The target was the DUF1816 domain-containing protein of Acaryochloridaceae cyanobacterium RU_4_10.

Target sequence: MTLTLDDRQSILSVGWWLEVGATHPLRISYFGPFEDHTAAECAKHEFLEDFEHEKANIVYARARLCEPRQRVIYENELTIEDLKTSPPTFFEALVMR

Starting nanobody, numbered sequentially: EVQLVESGGGLVQAGGSLRLSCAASGRTDSIYIIGWFRQAPGKERTFVARIIWDDDSTYYADSVKGRFTISRDNAKNTVYLQMNSLKPEDTAIYYCAAQLITEGGRLTPYWGQGTQVTVSS

The two are predicted to dock like this:
């Protein structure tokens, strides 16, 4: 079900995050925050190498300076703003699924 | 439910121009994003361009940036793809696609039938 809003909100802050778009289920996940852009880019590289060999559901991963509203945003929680800021590969995955 | 119908494809010489149209009908008030994809012979369908319905913001694949322009006619529920400086590698079937919010907040994709664009040397 859902975590309490207080717990989720208290650990989210403006910072460098690894943002991951995936399918099955359709979602956007945030990992971090990291100390700086370089740390988030290193984490992205490691994530893509390790995870892609085992699971093929990842659509994109990017380092991003942001304040996530949730650590995981599922399909029924996506907003137009999430879609506007996501990479075109995510839009491609949405329409081709 | 939404129906998408592409038109405007054809044969054109390299360096030429074409304008594709995508007419949307049905429940068009639910459209979030509409865009163009293309599929060259023997290849997978790839992204070309998209436009966001609420503010008309656009995004383009690198391969078409500066040559193609996506736009919308607010009065006609129609999206256009102006293709200039066409190259043989632009030869493909061009598909219109839309992403909608439907009942229960679910994101639902819709596709058109496609229109052929052939660019000769």
């Amino acid at each position: 079900m859902t975590l309490t809003l207080d717990d989720r909100q208290s650990i989210l802050s403006v910072g460098w995050w690894l943002e991951v778009g995936a399918t099955h289920p359709l979602r956007i996940s945030y990992f971090g925050p990291f100390e700086d852009h370089t740390a988030a880019e290193c984490a992205k590289h490691e994530f893509l190498e390790d995870f892609e060999h085992e699971k093929a559901n990842i659509v994109y991963a990017r380092a991003r300076l942001c304040e996530p509203r949730q650590r995981v945003i599922y399909e029924n929680e996506l907003t137009i703003e999430d879609l506007k800021t996501s990479p075109p590969t995510f839009f491609e995955a949405l329409v081709m699924r | 439910e939404v129906q998408l119908v592409e038109s405007g494809g054809g044969l054109v010489q390299a360096g030429g121009s074409l304008r594709l149209s995508c007419a949307a009908s049905g429940r068009t008030d639910s459209i979030y994003i509409i865009g163009w994809f293309r599929q060259a012979p023997g290849k997978e369908r790839t992204f070309v361009a998209r436009i966001i319905w609420d503010d008309d913001s656009t995004y383009y694949a690198d391969s078409v940036k500066g040559r193609f322009t996506i736009s919308r006619d607010n009065a006609k529920n129609t999206v256009y793809l102006q293709m200039n400086s066409l190259k043989p590698e632009d030869t493909a079937i061009y598909y219109c696609a839309a992403q909608l919010i439907t009942e229960g907040g679910r994101l639902t994709p819709y596709w058109g039938q496609g229109t052929q664009v052939t660019v000769s040397s």

No experimental measurements were used; all structures and binding effects were computational predictions.

The first candidate carried Ala97Gly in the nanobody's CDR3, where alanine had grazed target Phe91 and Val95. The predicted effect on binding was detrimental, and the starting design remained the baseline. No reliable pose emerged, but losing the methyl group may have loosened the base of the loop.

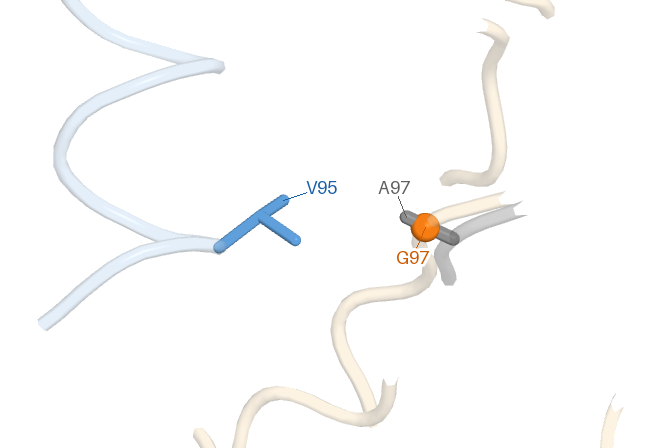
Ala97Gly beside target Val95, with the old side chain in gray, the new in orange and target residues in blue. Only one of the repeated predictions is pictured each time, with dashes for its possible hydrogen bonds; only those that persist from model to model count as bonds in the text.

Ile52Glu and Asp55Pro altered two CDR2 residues at target Lys84: the isoleucine had rested against it, and the aspartate had formed a salt bridge. Against the baseline, predicted binding was weaker. The pose was uncertain and the replacements inseparable, although proline could not have preserved the salt bridge.

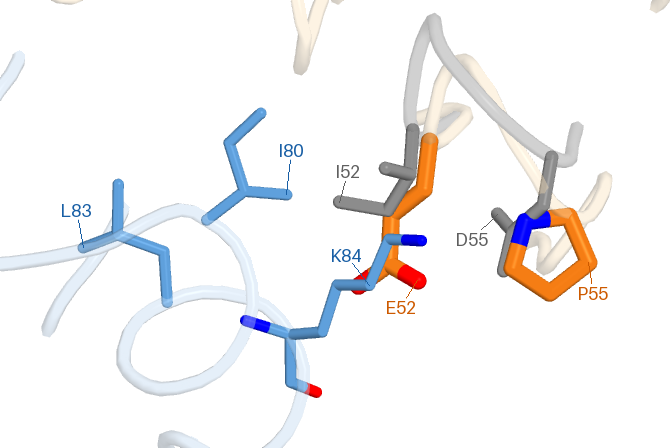
Ile52Glu and Asp55Pro near target Ile80, Leu83 and Lys84.

Pro109Leu replaced a CDR3 proline lying against target Val95. Its computed effect was unfavorable. No dependable structure resulted; the rigid ring may have held the loop in a shape that leucine could not maintain.

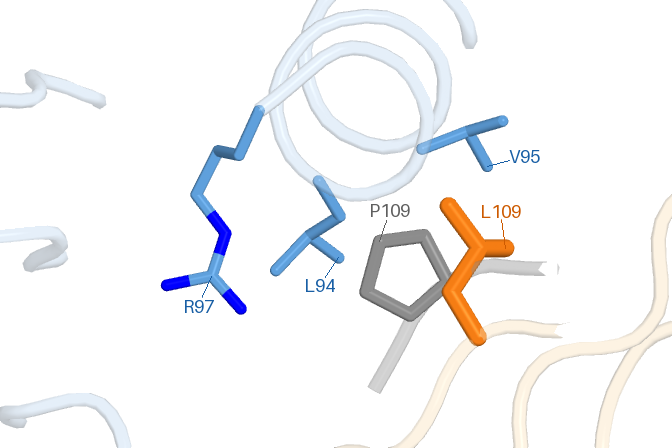
Pro109Leu with target Leu94, Val95 and Arg97.

Ile52Gln, at the contact with target Lys84, was paired with Gln99Ile in CDR3, where glutamine had skimmed target Phe91, Leu94 and Val95. Engagement was expected to be roughly preserved, and the baseline stood. Without a trustworthy pose, two mild effects could not be distinguished from opposing ones.

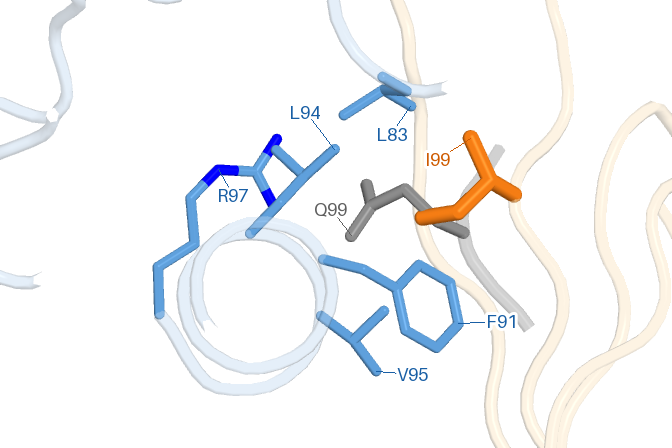
Gln99Ile among target Leu83, Phe91, Leu94, Val95 and Arg97.

Ala97Phe put an aromatic ring in place of the alanine bordering target Phe91 and Val95. The predicted effect was about neutral, and the replacement was not kept. The geometry was unresolved, but added bulk apparently offered no advantage here.

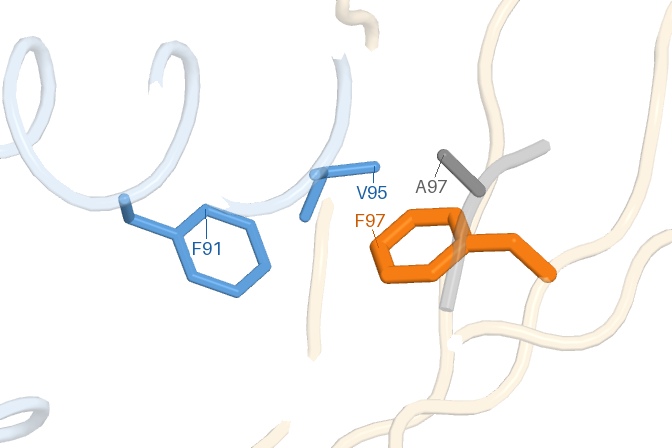
Ala97Phe beside target Phe91 and Val95.

Arg50Ser shortened a CDR2 residue that had lain against target Phe91. Modelled binding was roughly equivalent to that of the baseline, which was retained. Serine still touched Phe91, suggesting that the long, charged side chain was dispensable in this setting.

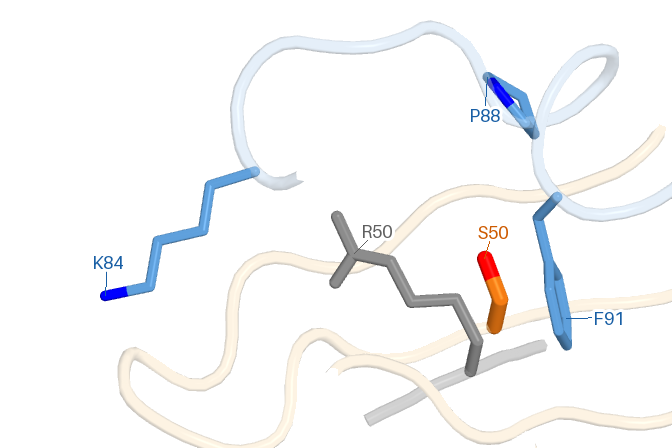
Arg50Ser with target Lys84, Pro88 and Phe91.

Leu107Phe enlarged a CDR3 residue that had contacted target Glu75, Leu78 and Leu94 and hydrogen-bonded through its backbone to target Glu75 and Arg97. The computed effect was unfavorable. No firm pose was obtained, though the rigid ring may have suited this site less well than leucine's branched shape.

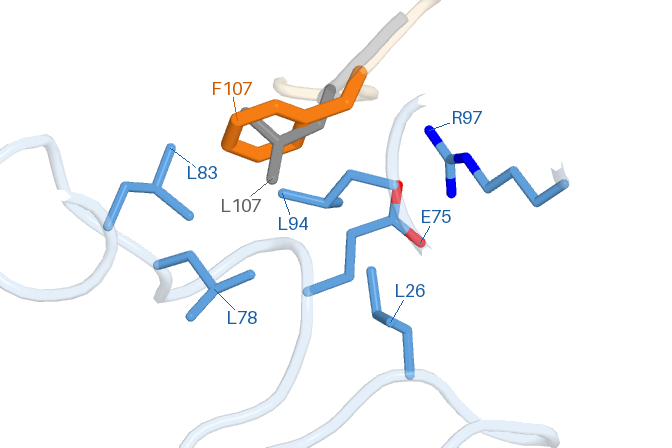
Leu107Phe among target Leu26, Glu75, Leu78, Leu83, Leu94 and Arg97.

Tyr32Trp changed the CDR1 residue resting on target Ile80 and Leu83. Engagement was predicted to be enhanced, and this candidate became the baseline. Tryptophan kept those contacts and reached target Leu78 and Thr79, while binder Ile52 and Asp54 also met target Ile80. The broader indole probably covered this largely hydrophobic patch more completely.

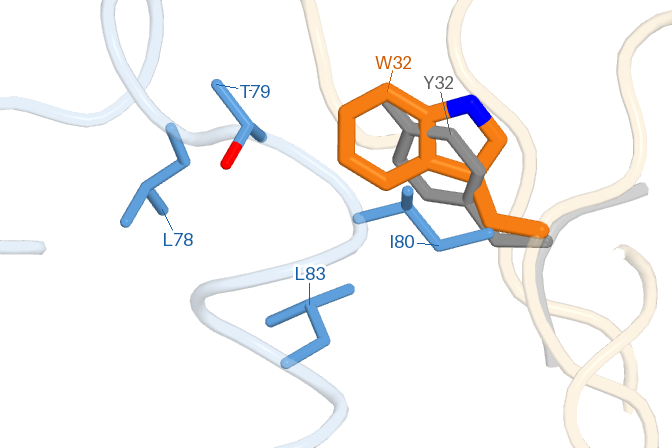
Tyr32Trp against target Leu78, Thr79, Ile80 and Leu83.

Arg50Ser was next tested alongside Trp32, again removing the arginine that touched target Phe91. Its predicted effect was detrimental. Serine retained that contact, but binder Trp32 exchanged target Leu78 and Thr79 for Phe91 and Leu94. Binder Phe37 lost target Met96, while binder Tyr59 gained a hydrogen bond to the backbone of target Lys84. A long residue at position 50 may have helped keep the tryptophan in place, which would explain why the same replacement had been tolerated earlier.

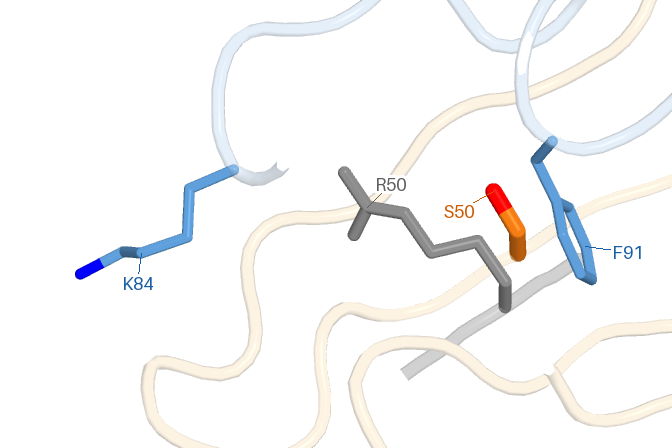
Arg50Ser with target Lys84 and Phe91.

Arg50Leu and Leu107His together altered a contact with target Phe91 and the residue seated against target Leu78 and Leu94. Predicted binding was much weaker than the baseline's. No reliable pose resulted; a polar imidazole might have been poorly suited to those leucines, but neither replacement was isolated.

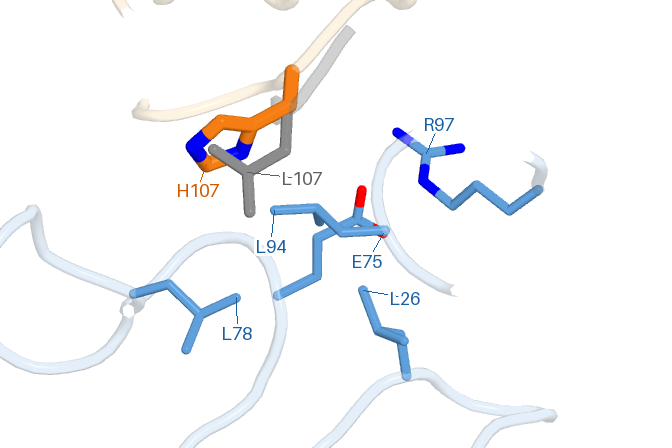
Leu107His among target Leu26, Glu75, Leu78, Leu94 and Arg97.

Gly35Asn added a side chain in CDR1, where glycine had only brushed target Phe91. The computed effect was strongly unfavorable. The complex could not be modelled dependably, but asparagine plausibly crowded the space needed by the target's aromatic ring.

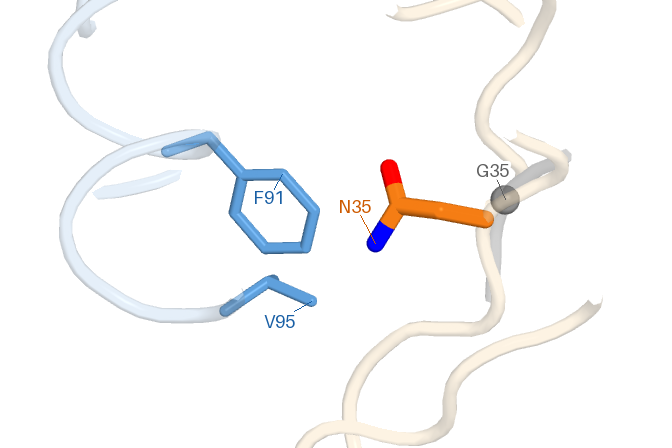
Gly35Asn beside target Phe91 and Val95.

Ile52Asn made polar a residue that now touched target Ile80 and Lys84. Engagement was expected to be enhanced, and the replacement joined Trp32 in the baseline. Asparagine kept only the Lys84 contact, and binder Phe47 lost target Pro88. However, binder Arg50 gained a hydrogen bond to the backbone of target Leu83, and binder Asp54 settled against target Lys84. A compact amide may have let CDR2 sit more comfortably around the lysine.

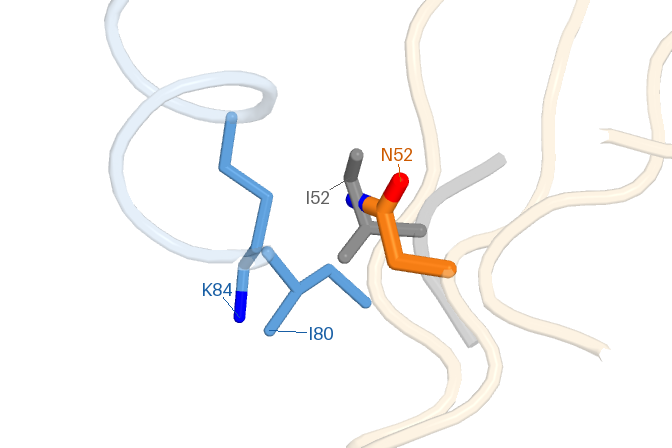
Ile52Asn near target Ile80 and Lys84.

Asp55Asn and Tyr59Ser removed the charge paired with target Lys84 and the CDR2 ring resting on target Pro88. The predicted effect was severely detrimental. No credible pose emerged, and the loss of the salt bridge, the ring or both could have been responsible.

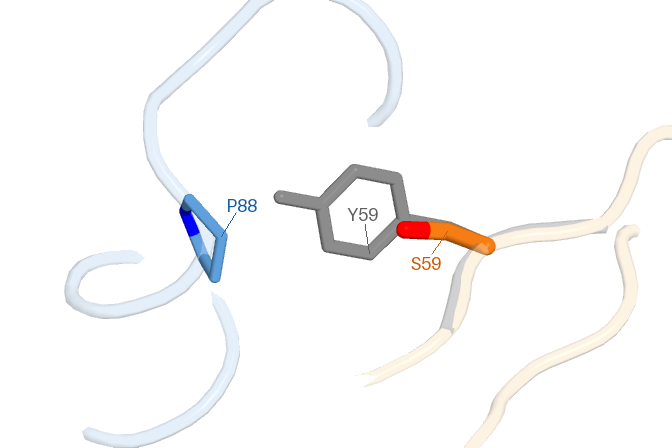
Tyr59Ser near target Pro88, with the variant laid onto the earlier design's pose.

Asn52Gln and Ser57Lys lengthened two CDR2 residues, the first in contact with target Lys84 and the second just reaching it. Relative to the baseline, modelled binding was far weaker. The structure was uncertain; crowding or repulsion between the lysines could have contributed, but the replacements were not tested separately.

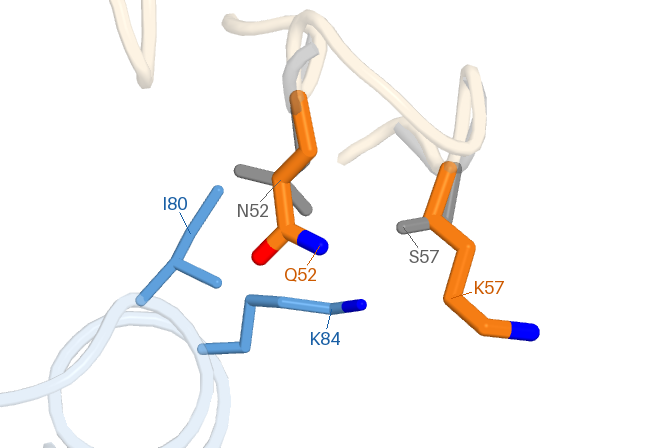
Asn52Gln and Ser57Lys near target Ile80 and Lys84, with the variant laid onto the earlier design's pose.

Arg50Lys was combined with Gln99Val. The arginine had touched target Phe91 and bonded to the backbone of target Leu83, while the glutamine had skimmed target Phe91, Leu94 and Val95. The computed effect was favorable, and both replacements entered the baseline. Lysine preserved the arginine's interactions, and valine sat firmly against Phe91 and Leu94. Better hydrophobic packing was a plausible cause, although the gain could be credited only to the pair.

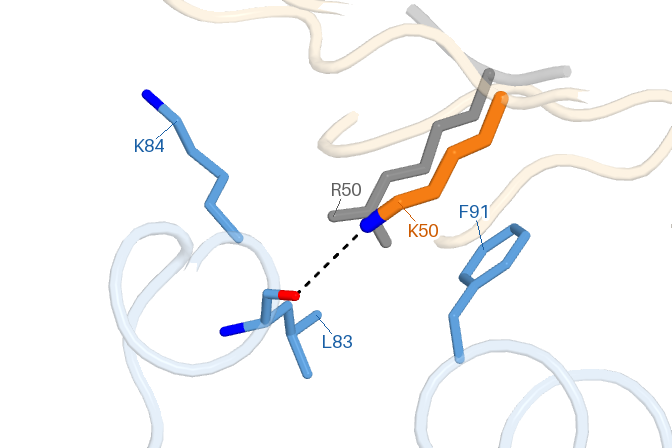
Arg50Lys with target Leu83, Lys84 and Phe91.

Trp32Tyr and Leu107Val shrank the residue spanning target Leu78, Thr79, Ile80 and Leu83 and the one touching target Leu78 and Leu94. Engagement was predicted to be greatly impaired. Tyrosine reached only Ile80. Valine kept both leucine contacts and the backbone hydrogen bond to target Arg97, but lost that to target Glu75. These losses apparently outweighed any relief from binder Asp54 moving away from the like-charged target Glu81.

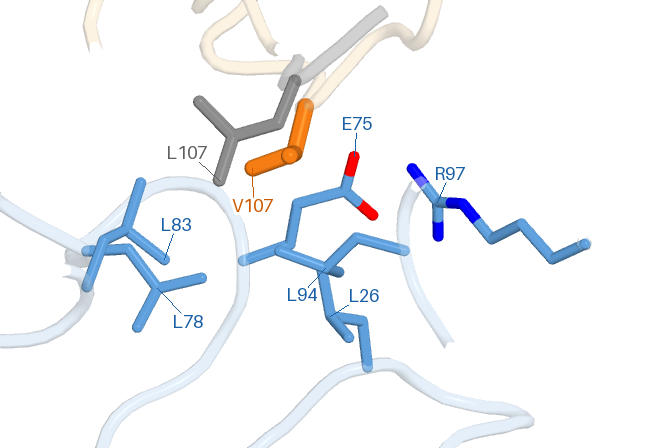
Leu107Val among target Leu26, Glu75, Leu78, Leu83, Leu94 and Arg97.

Ser57Gly removed a side chain that had made only glancing contact with target Lys84. The predicted effect was strongly detrimental. Glycine held no stable contact, and binder Trp32 lost target Leu78, Thr79 and Leu83. Instead, binder Ile101 and Leu107 met target Ile80, with Leu107 also reaching target Leu83. A more flexible CDR2 may have allowed this rearrangement, although the local contacts did not explain so large a loss.

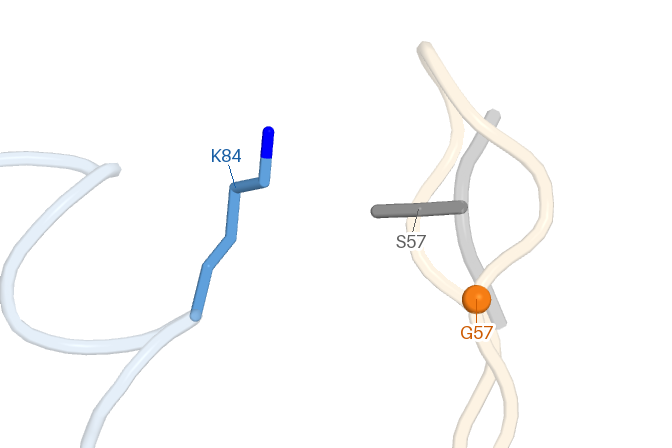
Ser57Gly near target Lys84.

The best design overall carried Tyr32Trp, Arg50Lys, Ile52Asn and Gln99Val. It was predicted to bind far better than the starting nanobody, with moderate confidence in its modelled interface.

Final sequence: EVQLVESGGGLVQAGGSLRLSCAASGRTDSIWIIGWFRQAPGKERTFVAKINWDDDSTYYADSVKGRFTISRDNAKNTVYLQMNSLKPEDTAIYYCAAVLITEGGRLTPYWGQGTQVTVSS

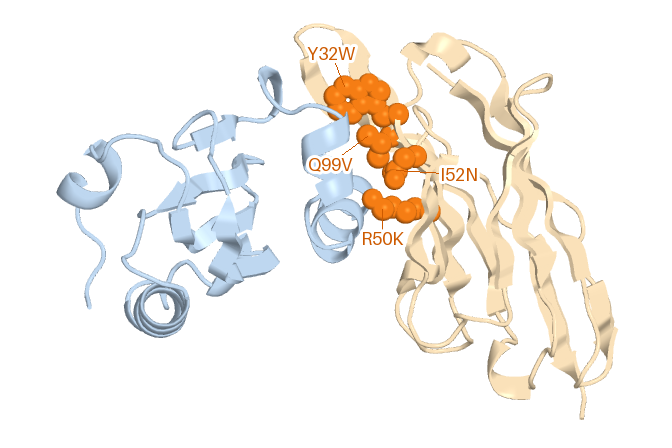
The final complex, with the target in pale blue, the binder in pale orange and side chains differing from the start as orange spheres.

The predictions favored broad hydrophobic coverage of the target's helices. Binder Trp32 spanned target Leu78, Thr79, Ile80 and Leu83, while binder Ile33, Phe37, Phe47 and Val99 gathered around target Phe91. Binder Leu107 combined packing on target Leu78 and Leu94 with backbone hydrogen bonds to target Glu75 and Arg97. Binder Pro109 and Trp111 covered target Val95, and binder Tyr59 rested on target Pro88.

Around target Lys84, the models favored short polar and acidic binder residues: Asn52, Ser57 and the salt-bridging Asp54 and Asp55. Binder position 50 was best served by a long hydrogen-bond donor able to reach the backbone of target Leu83.

The predictions argued against a side chain such as asparagine at binder position 35, glycine at 57 or 97, leucine at 109, phenylalanine at 107, and serine at 50 once Trp32 was present. More tentatively, because the evidence came from paired replacements, they also discouraged removing the charge at binder position 55 or placing a positive one beside target Lys84.